# Fitting a nanobody to an OB-fold surface

The target is an OB-fold nucleic acid binding domain-containing protein from Enterobacteriaceae, shown here as a sequence that may be one domain of it. The binder is a nanobody.

Target sequence: RYEDRTQLYKIGDLLPAIYATVEGEVLNCNISFGGRRMMTCQISDGTGILTMRFFNFNAAMKNSLATGRRVTAYGEIKRGNHGAEIIH

Starting nanobody: QVQLVESGGGLAKPGGSLRLSCVATGTVSGLDVMGWYRQAPGKDRELVAEIIGDWLKRYADSVKGRFTISRDDAKNAVYLQMSDLKSEDTAVYYCNIKMESRVGGRIGDRQYWGQGTRVTVSS

Co-folded model of the target and the binder:
Amino acid sequence: RYEDRTQLYKIGDLLPAIYATVEGEVLNCNISFGGRRMMTCQISDGTGILTMRFFNFNAAMKNSLATGRRVTAYGEIKRGNHGAEIIH
Amino acid sequence: QVQLVESGGGLAKPGGSLRLSCVATGTVSGLDVMGWYRQAPGKDRELVAEIIGDWLKRYADSVKGRFTISRDDAKNAVYLQMSDLKSEDTAVYYCNIKMESRVGGRIGDRQYWGQGTRVTVSS
Repeated sequence: RYEDRTQLYKIGDLLPAIYATVEGEVLNCNISFGGRRMMTCQISDGTGILTMRFFNFNAAMKNSLATGRRVTAYGEIKRGNHGAEIIH
Repeated sequence: QVQLVESGGGLAKPGGSLRLSCVATGTVSGLDVMGWYRQAPGKDRELVAEIIGDWLKRYADSVKGRFTISRDDAKNAVYLQMSDLKSEDTAVYYCNIKMESRVGGRIGDRQYWGQGTRVTVSS
């Protein structure tokens, strides 16, 4: 069956290898320069923390992900070092 | 440079629906932030919705669950589907694009605004 993009998941219920839409508040959004320039943003809905990683990003995008803003995000859930993550 | 042309505004009854469209001239990236703002008479301009790619959306609390933002990058377009319209939705609606300035030693945003499309919800 098709994945239902309109169904919201609780972040605490996320499992790897599914596509999910979540809504949460941005906790932080940071840029790192290790092997490749990357922006890492964490959001929470009170049931867990989802990490979003972006390898292609810009200043406008970072400004939209300011701490405290509520966002709706969609993507494939992967297992990361710090729990569930979506990679863009 | 980018120019934005809004359409789809007009008169609606409470509970009705309208679909706003905004078409950009020039190339728009999936990393650009596209959105809709509105301004009612005597009030400040406020965010209604914004979208990055097709996977990250933000809505004003007053419209969440009633309005849906979407984009079509092949057409350089952003849309606002407005449902369950209320009199407080009466405003001029403006399309907005925020684009990256050059990255390197300098950081900044470029913004472009449409001229607006009027939405009136009559009781």

Residues are numbered sequentially along each chain, not by an antibody scheme. No nanobody described here was ever made or tested: the structures and the effects on binding are all computed.

The site on the target combines three surfaces. Strand residues M52, F54, V71, A73, Y74 and H88, with L65 from a loop, offer a largely nonpolar face with aromatic character. A helix contributes the small residues A59 and A60, then M61, N63 and S64. Around these lie the polar loop residues N56 and N58, the basic residues R5, R69 and R70, and the acidic E23.

The starting nanobody met this site with all three of its binding loops. In CDR1, L31 packed on the target's N56 and F57, and V33 on A60. In CDR2, W55 and L56 covered the nonpolar strands, while D54 paired with R5. In CDR3, E100 lay against N58, and D109 reached A60 and N63. This was the first incumbent, the design that each new one had to beat.

## L56R

This design replaced the CDR2 leucine at position 56 with arginine, and predicted binding was far weaker. The incumbent stayed. L56 had packed on the target's L65, V71 and A73. With R56 the model settled on no reliable placement, so no new contacts can be read. The likely reason is charge: arginine brings a positive group to a nonpolar patch that offers it no partner.

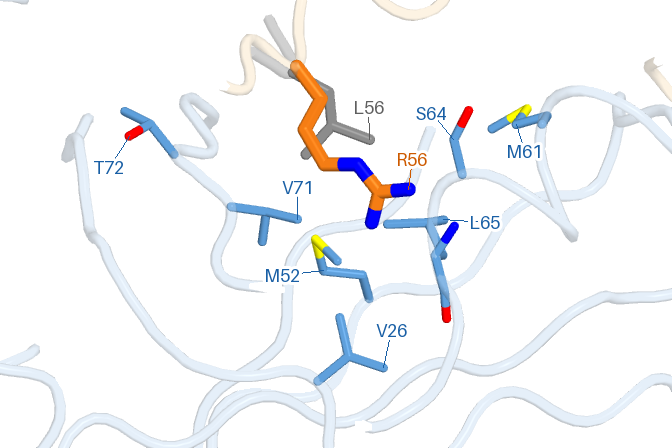
Close-up of L56R, with the variant laid onto the earlier design's pose: old side chain gray, new one orange, and target residues including L65 and V71 blue. Dashes in these pictures mark polar contacts in a single prediction; the description keeps to bonds found in a majority of the models.

## L31M and G108L

Two substitutions came together here, L31M in CDR1 and G108L in CDR3, and predicted binding was about the same. Neither was carried forward. M31 kept the packing on the target's N56 and F57 and the backbone hydrogen bond to N58, and added contact with M61. G108 had only grazed A59, and L108 found no lasting contact. W55 meanwhile lost its packing on M61. One flexible nonpolar side chain probably did the work of another at position 31.

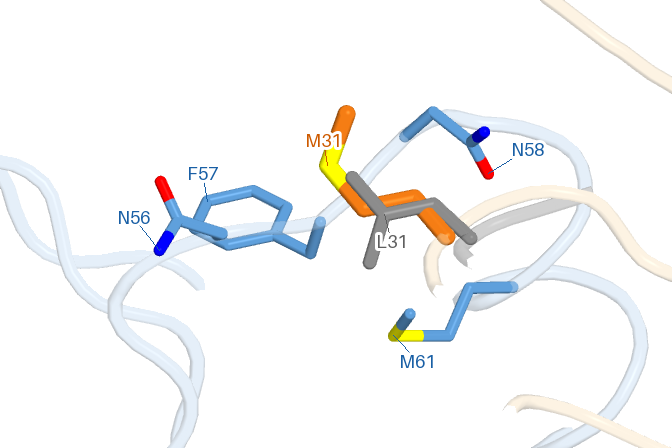
Close-up of L31M, with target residues N56, F57, N58 and M61.

## E100M

Methionine took the place of glutamate at position 100 in CDR3. Predicted binding was far weaker, and the incumbent was kept. E100 had packed on the target's N58, a polar residue. No dependable pose emerged for M100, so its contacts are unknown. Since methionine is similar in length but uncharged, the loss of the acidic group is the likelier cause.

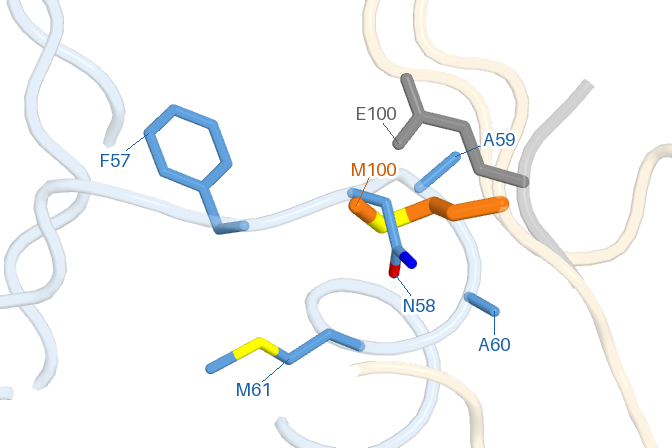
Close-up of E100M, with the variant laid onto the earlier design's pose and target residues N58, A59 and A60 among those drawn.

## R58I and M99R

This design paired R58I in CDR2 with M99R in CDR3. Predicted binding was stronger, and both substitutions passed into the new incumbent. R58 had packed on the target's R69 with its like charge close by; I58 packed instead on S64 and V71. Position 99 had no steady contact before or after. V33 gained packing on M61, while W55 lost it. Relief from the repulsion between two arginines is a plausible contributor, but the pair was tested only as a pair, so the gain cannot be assigned to either member.

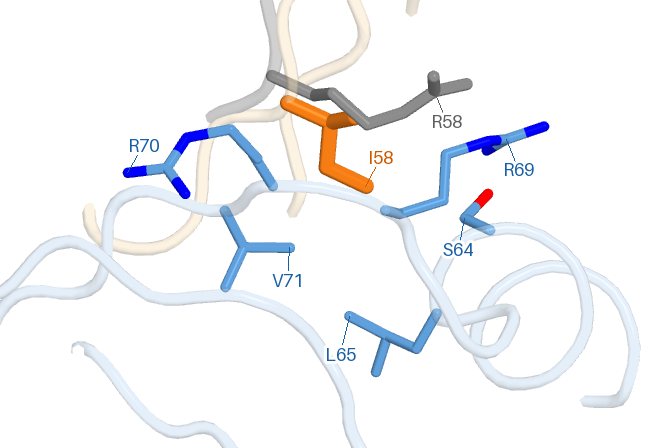
Close-up of R58I, with target residues S64, L65, R69, R70 and V71.

## L56M and D109N

L56M in CDR2 was combined with D109N in CDR3, and the prediction was weaker binding. The incumbent remained in place. M56 still packed on the target's M52, L65 and V71 but lost A73. N109 stayed against A59 and A60 and gained a hydrogen bond to the backbone of A60, while E100 gained one to the backbone of A59. W55 lost its packing on Y74. Added hydrogen bonds evidently did not compensate. The lost nonpolar contact and the lost charge at 109 are both candidates, and this design cannot separate them.

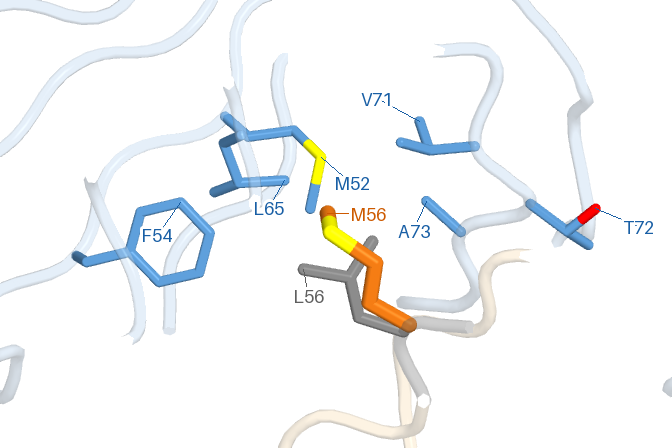
Close-up of L56M, with target residues including M52, L65, V71 and A73.

## V33L and L56N

Here V33L in CDR1 accompanied L56N in CDR2. Predicted binding was far weaker, and neither substitution was kept. In the incumbent, V33 packed on the target's A60 and M61, and L56 on M52, L65, V71 and A73. The model gave no trustworthy position for either replacement. Polar asparagine is poorly suited to the nonpolar patch under position 56, which may account for part of the loss, though V33L could have contributed too.

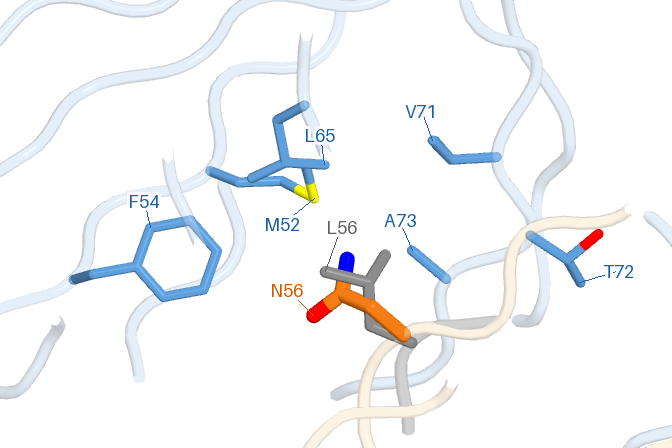
Close-up of L56N, with the variant laid onto the earlier design's pose and target residues including M52, F54, L65 and V71.

## W55Y and E100Y

Two tyrosines were introduced at once, W55Y in CDR2 and E100Y in CDR3, and predicted binding was far weaker. The incumbent held. W55 had packed on the target's F54, Y74 and H88 and shared a backbone-to-backbone hydrogen bond with Y74, while E100 had packed on N58. Neither tyrosine was placed with any confidence. E100Y removed a negative charge, as E100M had, and that may have been enough, so the result says little about tyrosine at 55.

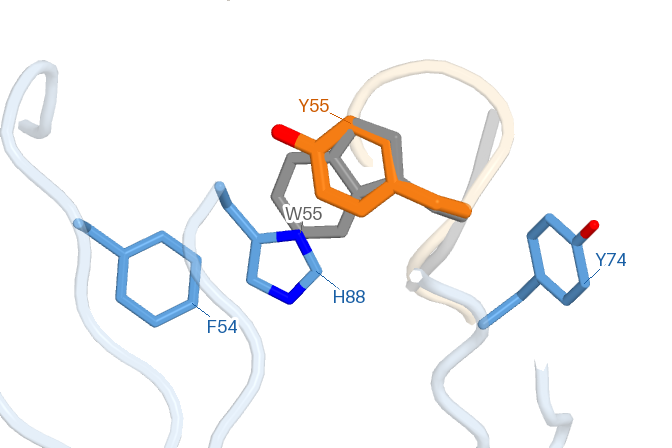
Close-up of W55Y, with target residues F54, Y74 and H88.

## L31T

Threonine replaced leucine at position 31 in CDR1, with predicted binding about the same. The incumbent was unchanged. T31 kept the packing on the target's N56 and the backbone hydrogen bond to N58, then added contact with M61 and a further hydrogen bond to N58. D54 also regained its salt bridge with R5. Threonine is smaller but can form hydrogen bonds, so polar contact probably made up for lost nonpolar bulk.

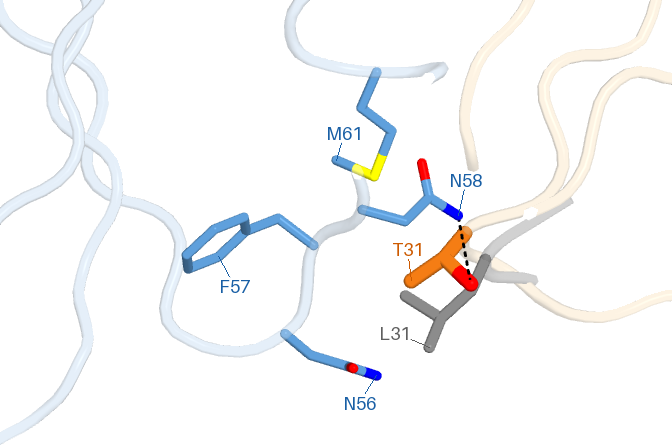
Close-up of L31T, with target residues N56, F57, N58 and M61.

## K57L

At position 57 in CDR2, lysine gave way to leucine. Predicted binding barely moved, and K57 was retained. The contact here was a hydrogen bond between the binder's backbone and the backbone of the target's T72, and it survived intact. D54 gained a salt bridge with R5, while K64 lost its packing on E23. As the side chain made no listed contact, its loss of charge probably mattered little.

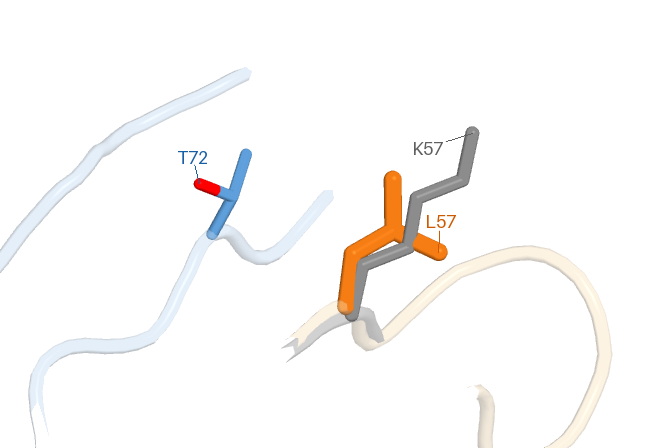
Close-up of K57L, with target residue T72.

## L56R and D109E

L56R in CDR2 returned, this time with D109E in CDR3. Predicted binding was far weaker, and the incumbent stood. L56 had packed on the target's M52, L65, V71 and A73, and D109 on A59 and A60. The model could fix neither new side chain in place. Arginine's charge against the nonpolar patch is again the likely problem, since L56R alone had the same effect. Nothing here can be concluded about D109E.

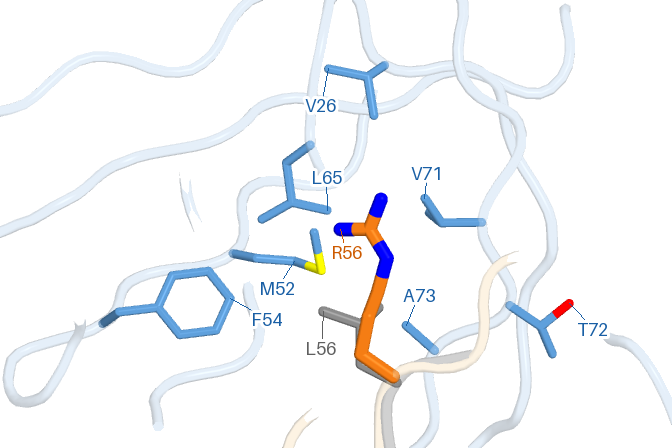
Close-up of L56R, with the variant laid onto the earlier design's pose and target residues including M52, F54, L65 and V71.

## D109E

Aspartate at position 109 in CDR3 became glutamate, with no other change. Predicted binding was stronger, and E109 entered the new incumbent. D109 had packed on the target's A59 and A60. E109 kept A60, gave up A59 and formed a hydrogen bond to N63, while E100 gained one to the backbone of A59. Glutamate carries the same charge on a longer side chain, and that extra reach probably helped it to N63.

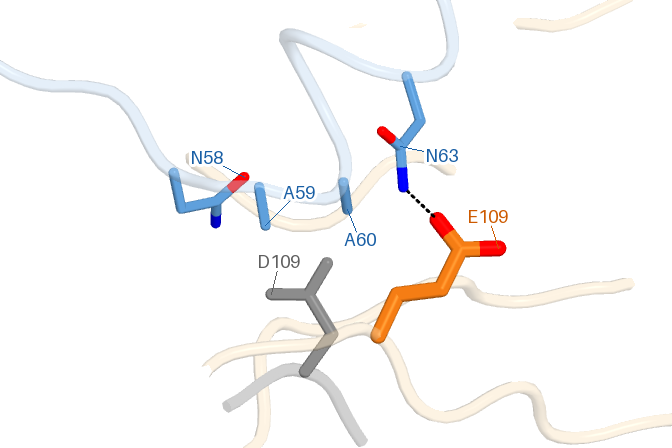
Close-up of D109E, with target residues N58, A59, A60 and N63.

## V33I

Isoleucine replaced valine at position 33 in CDR1, and predicted binding was weaker. V33 was kept. It had packed on the target's A60 and M61; I33 held only A60. Nearby, E50 lost its hydrogen bond to S64, although L56 gained contact with M52. The two side chains are alike in chemistry, so the added size is the probable fault.

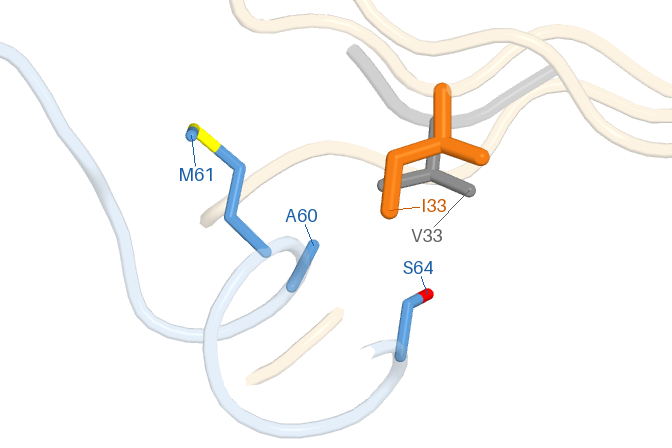
Close-up of V33I, with target residues A60, M61 and S64.

## K57R

This design exchanged lysine for arginine at position 57 in CDR2, and predicted binding was about the same. The incumbent did not change. The backbone-to-backbone hydrogen bond with the target's T72 persisted, and no other contact shifted. As with K57L, the side chain appears to matter little while the backbone does the work.

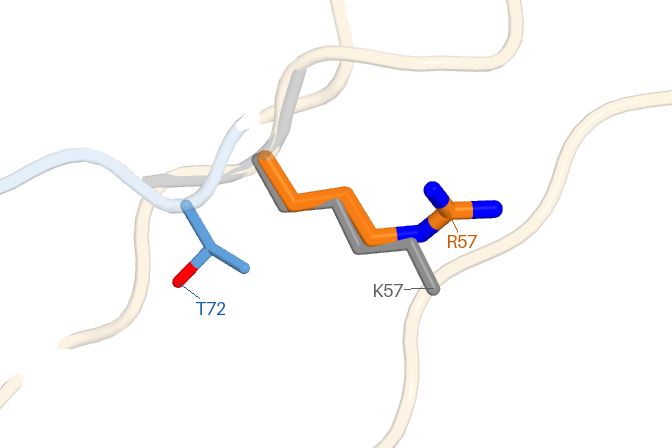
Close-up of K57R, with target residue T72.

## V33N

Asparagine was placed at position 33 in CDR1, and predicted binding was far weaker. The incumbent went on with V33. The packing on the target's A60 and M61 disappeared, replaced by a hydrogen bond to S64. W55 gained contact with M61, but L31 lost it. One new hydrogen bond probably could not repay the exchange of a nonpolar side chain for a polar one beside A60 and M61.

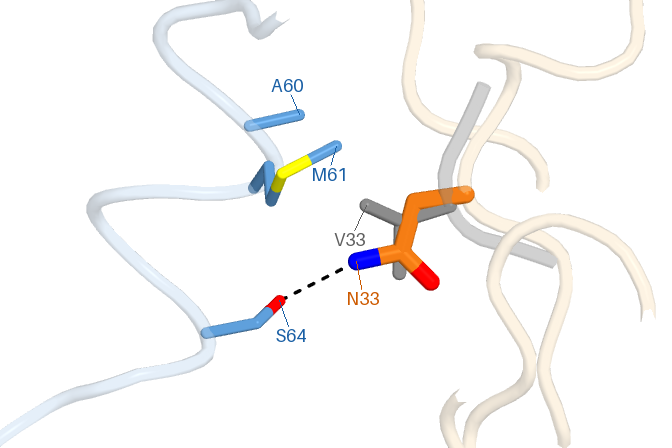
Close-up of V33N, with target residues A60, M61 and S64.

## L31F and L56S

L31F in CDR1 and L56S in CDR2 were made together. The result was far weaker predicted binding, and both were dropped. F31 kept L31's contacts with the target's N56, M61 and N58 and added F57. S56, however, only brushed T72 and A73, where L56 had packed on L65, V71 and A73. I52 moved onto S64 and L65, W55 exchanged Y74 for M61, and E109 lost A60. Serine is small and polar, so the emptied nonpolar patch is the likelier weakness, though L31F was not tested alone.

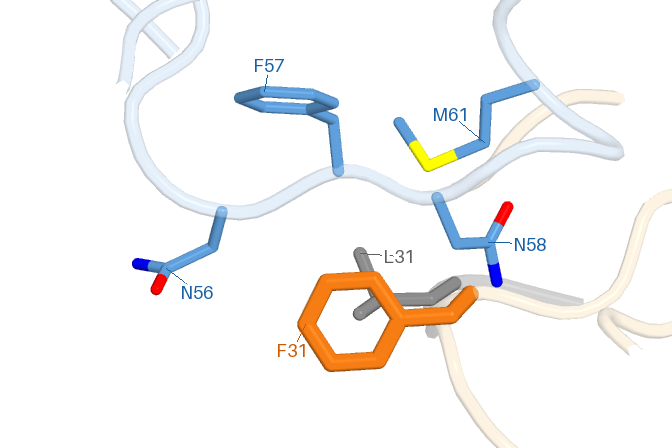
Close-up of L31F, with target residues N56, F57, N58 and M61.

## R99Y

Tyrosine replaced arginine at position 99 in CDR3, and predicted binding was weaker. R99 stayed. It had made only marginal contact with the target's A60, and Y99 made none that lasted. L31 also lost its packing on M61. These small changes do not really explain the result.

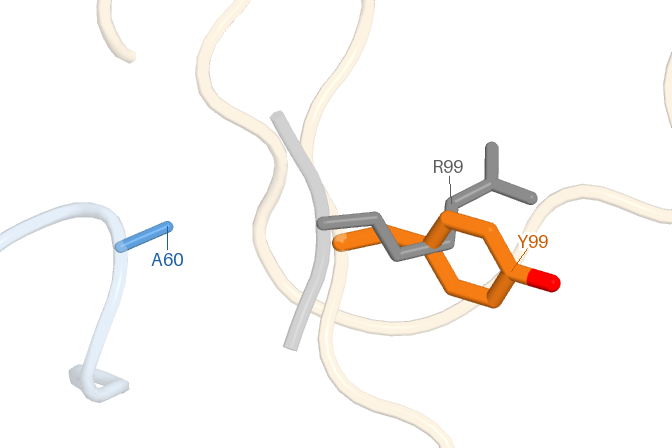
Close-up of R99Y, with target residue A60.

## V33L and K98L

V33L in CDR1 came with K98L in CDR3, and predicted binding was far weaker. The incumbent survived. V33's packing on the target's A60 and M61 shrank to a light touch on A60 and S64. L98 packed on A60, which K98 had only skimmed, and E109 gained a hydrogen bond to A60's backbone, but L31 lost M61. Leucine's greater bulk at 33 is a likely factor, as with V33I, although K98L may share the blame.

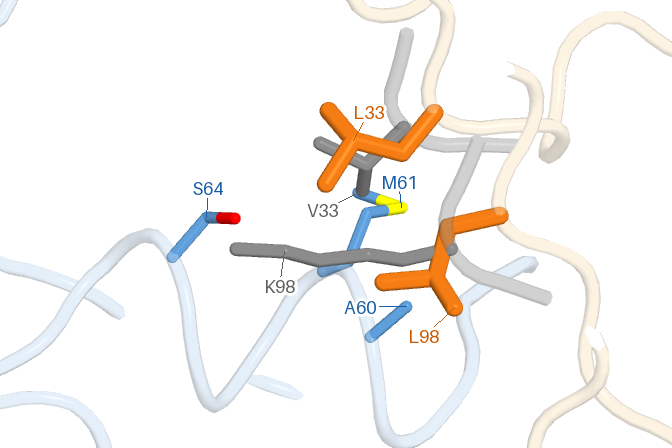
Close-up of V33L and K98L, with target residues A60, M61 and S64.

## W55F

Phenylalanine took over from tryptophan at position 55 in CDR2. Predicted binding was stronger, and F55 joined the new incumbent. It kept the packing on the target's F54 and H88 and the backbone-to-backbone hydrogen bond with Y74, trading side-chain contact with Y74 for M61. L56 gained M52 and F54 but lost V71, while L31 and V33 let go of M61. A smaller, wholly nonpolar aromatic ring probably suits this surface better.

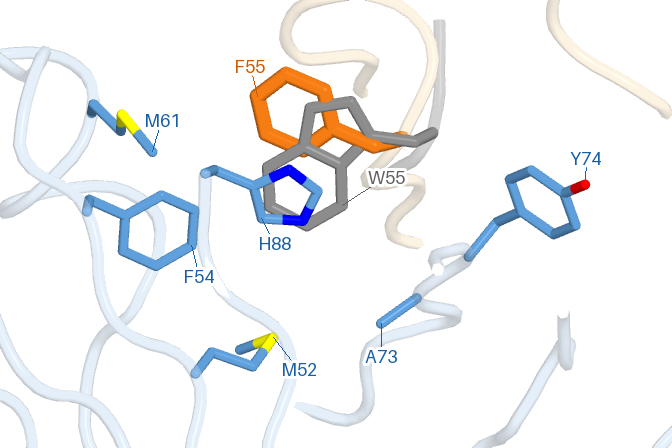
Close-up of W55F, with target residues M52, F54, M61, A73, Y74 and H88.

## E109K

Lysine replaced glutamate at position 109 in CDR3, and predicted binding was far weaker. E109 was retained. Its hydrogen bond to the target's N63 vanished, and K109 only skirted A59. V33 gained M61 but lost S64, and L31 lost F57. Reversing the charge while losing the N63 contact is the probable cause.

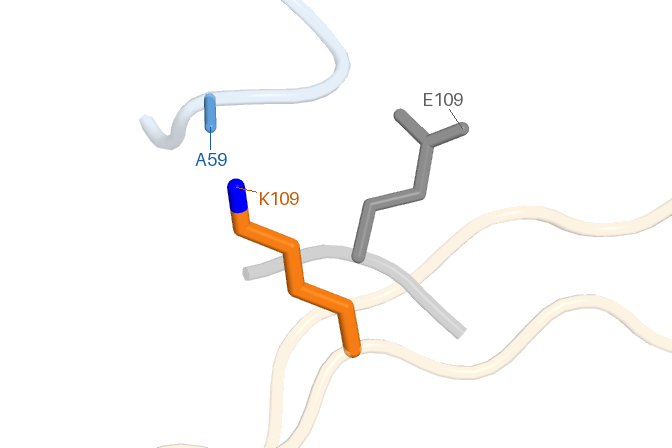
Close-up of E109K, with the old binder laid onto the new pose and target residue A59.

## The final design

The last incumbent, and the best design overall, carried W55F, R58I, M99R and D109E. Its predicted binding was far stronger than that of the starting nanobody, and its modelled interface was confident.

Final nanobody: QVQLVESGGGLAKPGGSLRLSCVATGTVSGLDVMGWYRQAPGKDRELVAEIIGDFLKIYADSVKGRFTISRDDAKNAVYLQMSDLKSEDTAVYYCNIKRESRVGGRIGERQYWGQGTRVTVSS

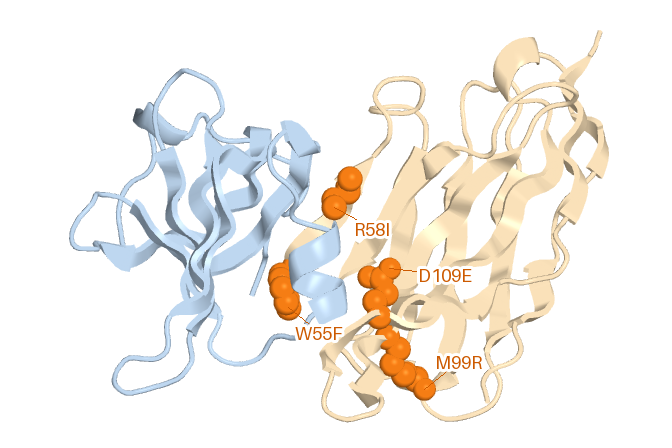
The whole final complex, with the target pale blue, the binder pale orange, and the side chains that differ from the start shown as orange spheres.

## What this target wants from a binder

The predictions favor a nonpolar center in CDR2. Position 56 wants leucine against the target's M52, F54, L65 and A73: arginine failed there on its own, while methionine, asparagine and serine failed only in company. Position 55 wants an aromatic side chain, with phenylalanine favored over tryptophan and tyrosine unresolved. Position 33 in CDR1 wants compact, nonpolar valine beside A60; isoleucine and asparagine were each worse alone.

CDR3 calls for acidic side chains. Glutamate is favored at 100, near N58 and A59, and at 109, where it reaches N63; lysine at 109 is best avoided. Arginine at 99 outperformed tyrosine for reasons the contacts do not show. Isoleucine at 58 avoids placing a like charge beside R69, but its benefit was never separated from that of M99R.

Other positions are more forgiving. Position 31 tolerated threonine, and methionine alongside G108L, while its backbone held N58. Position 57 accepted leucine or arginine because its backbone bonds to T72. E50, I52, D54 and K64 also touch the target, at S64 and R69, M61, R5, and E23 respectively, but they were never varied, so the case for keeping them rests on modelled contacts alone.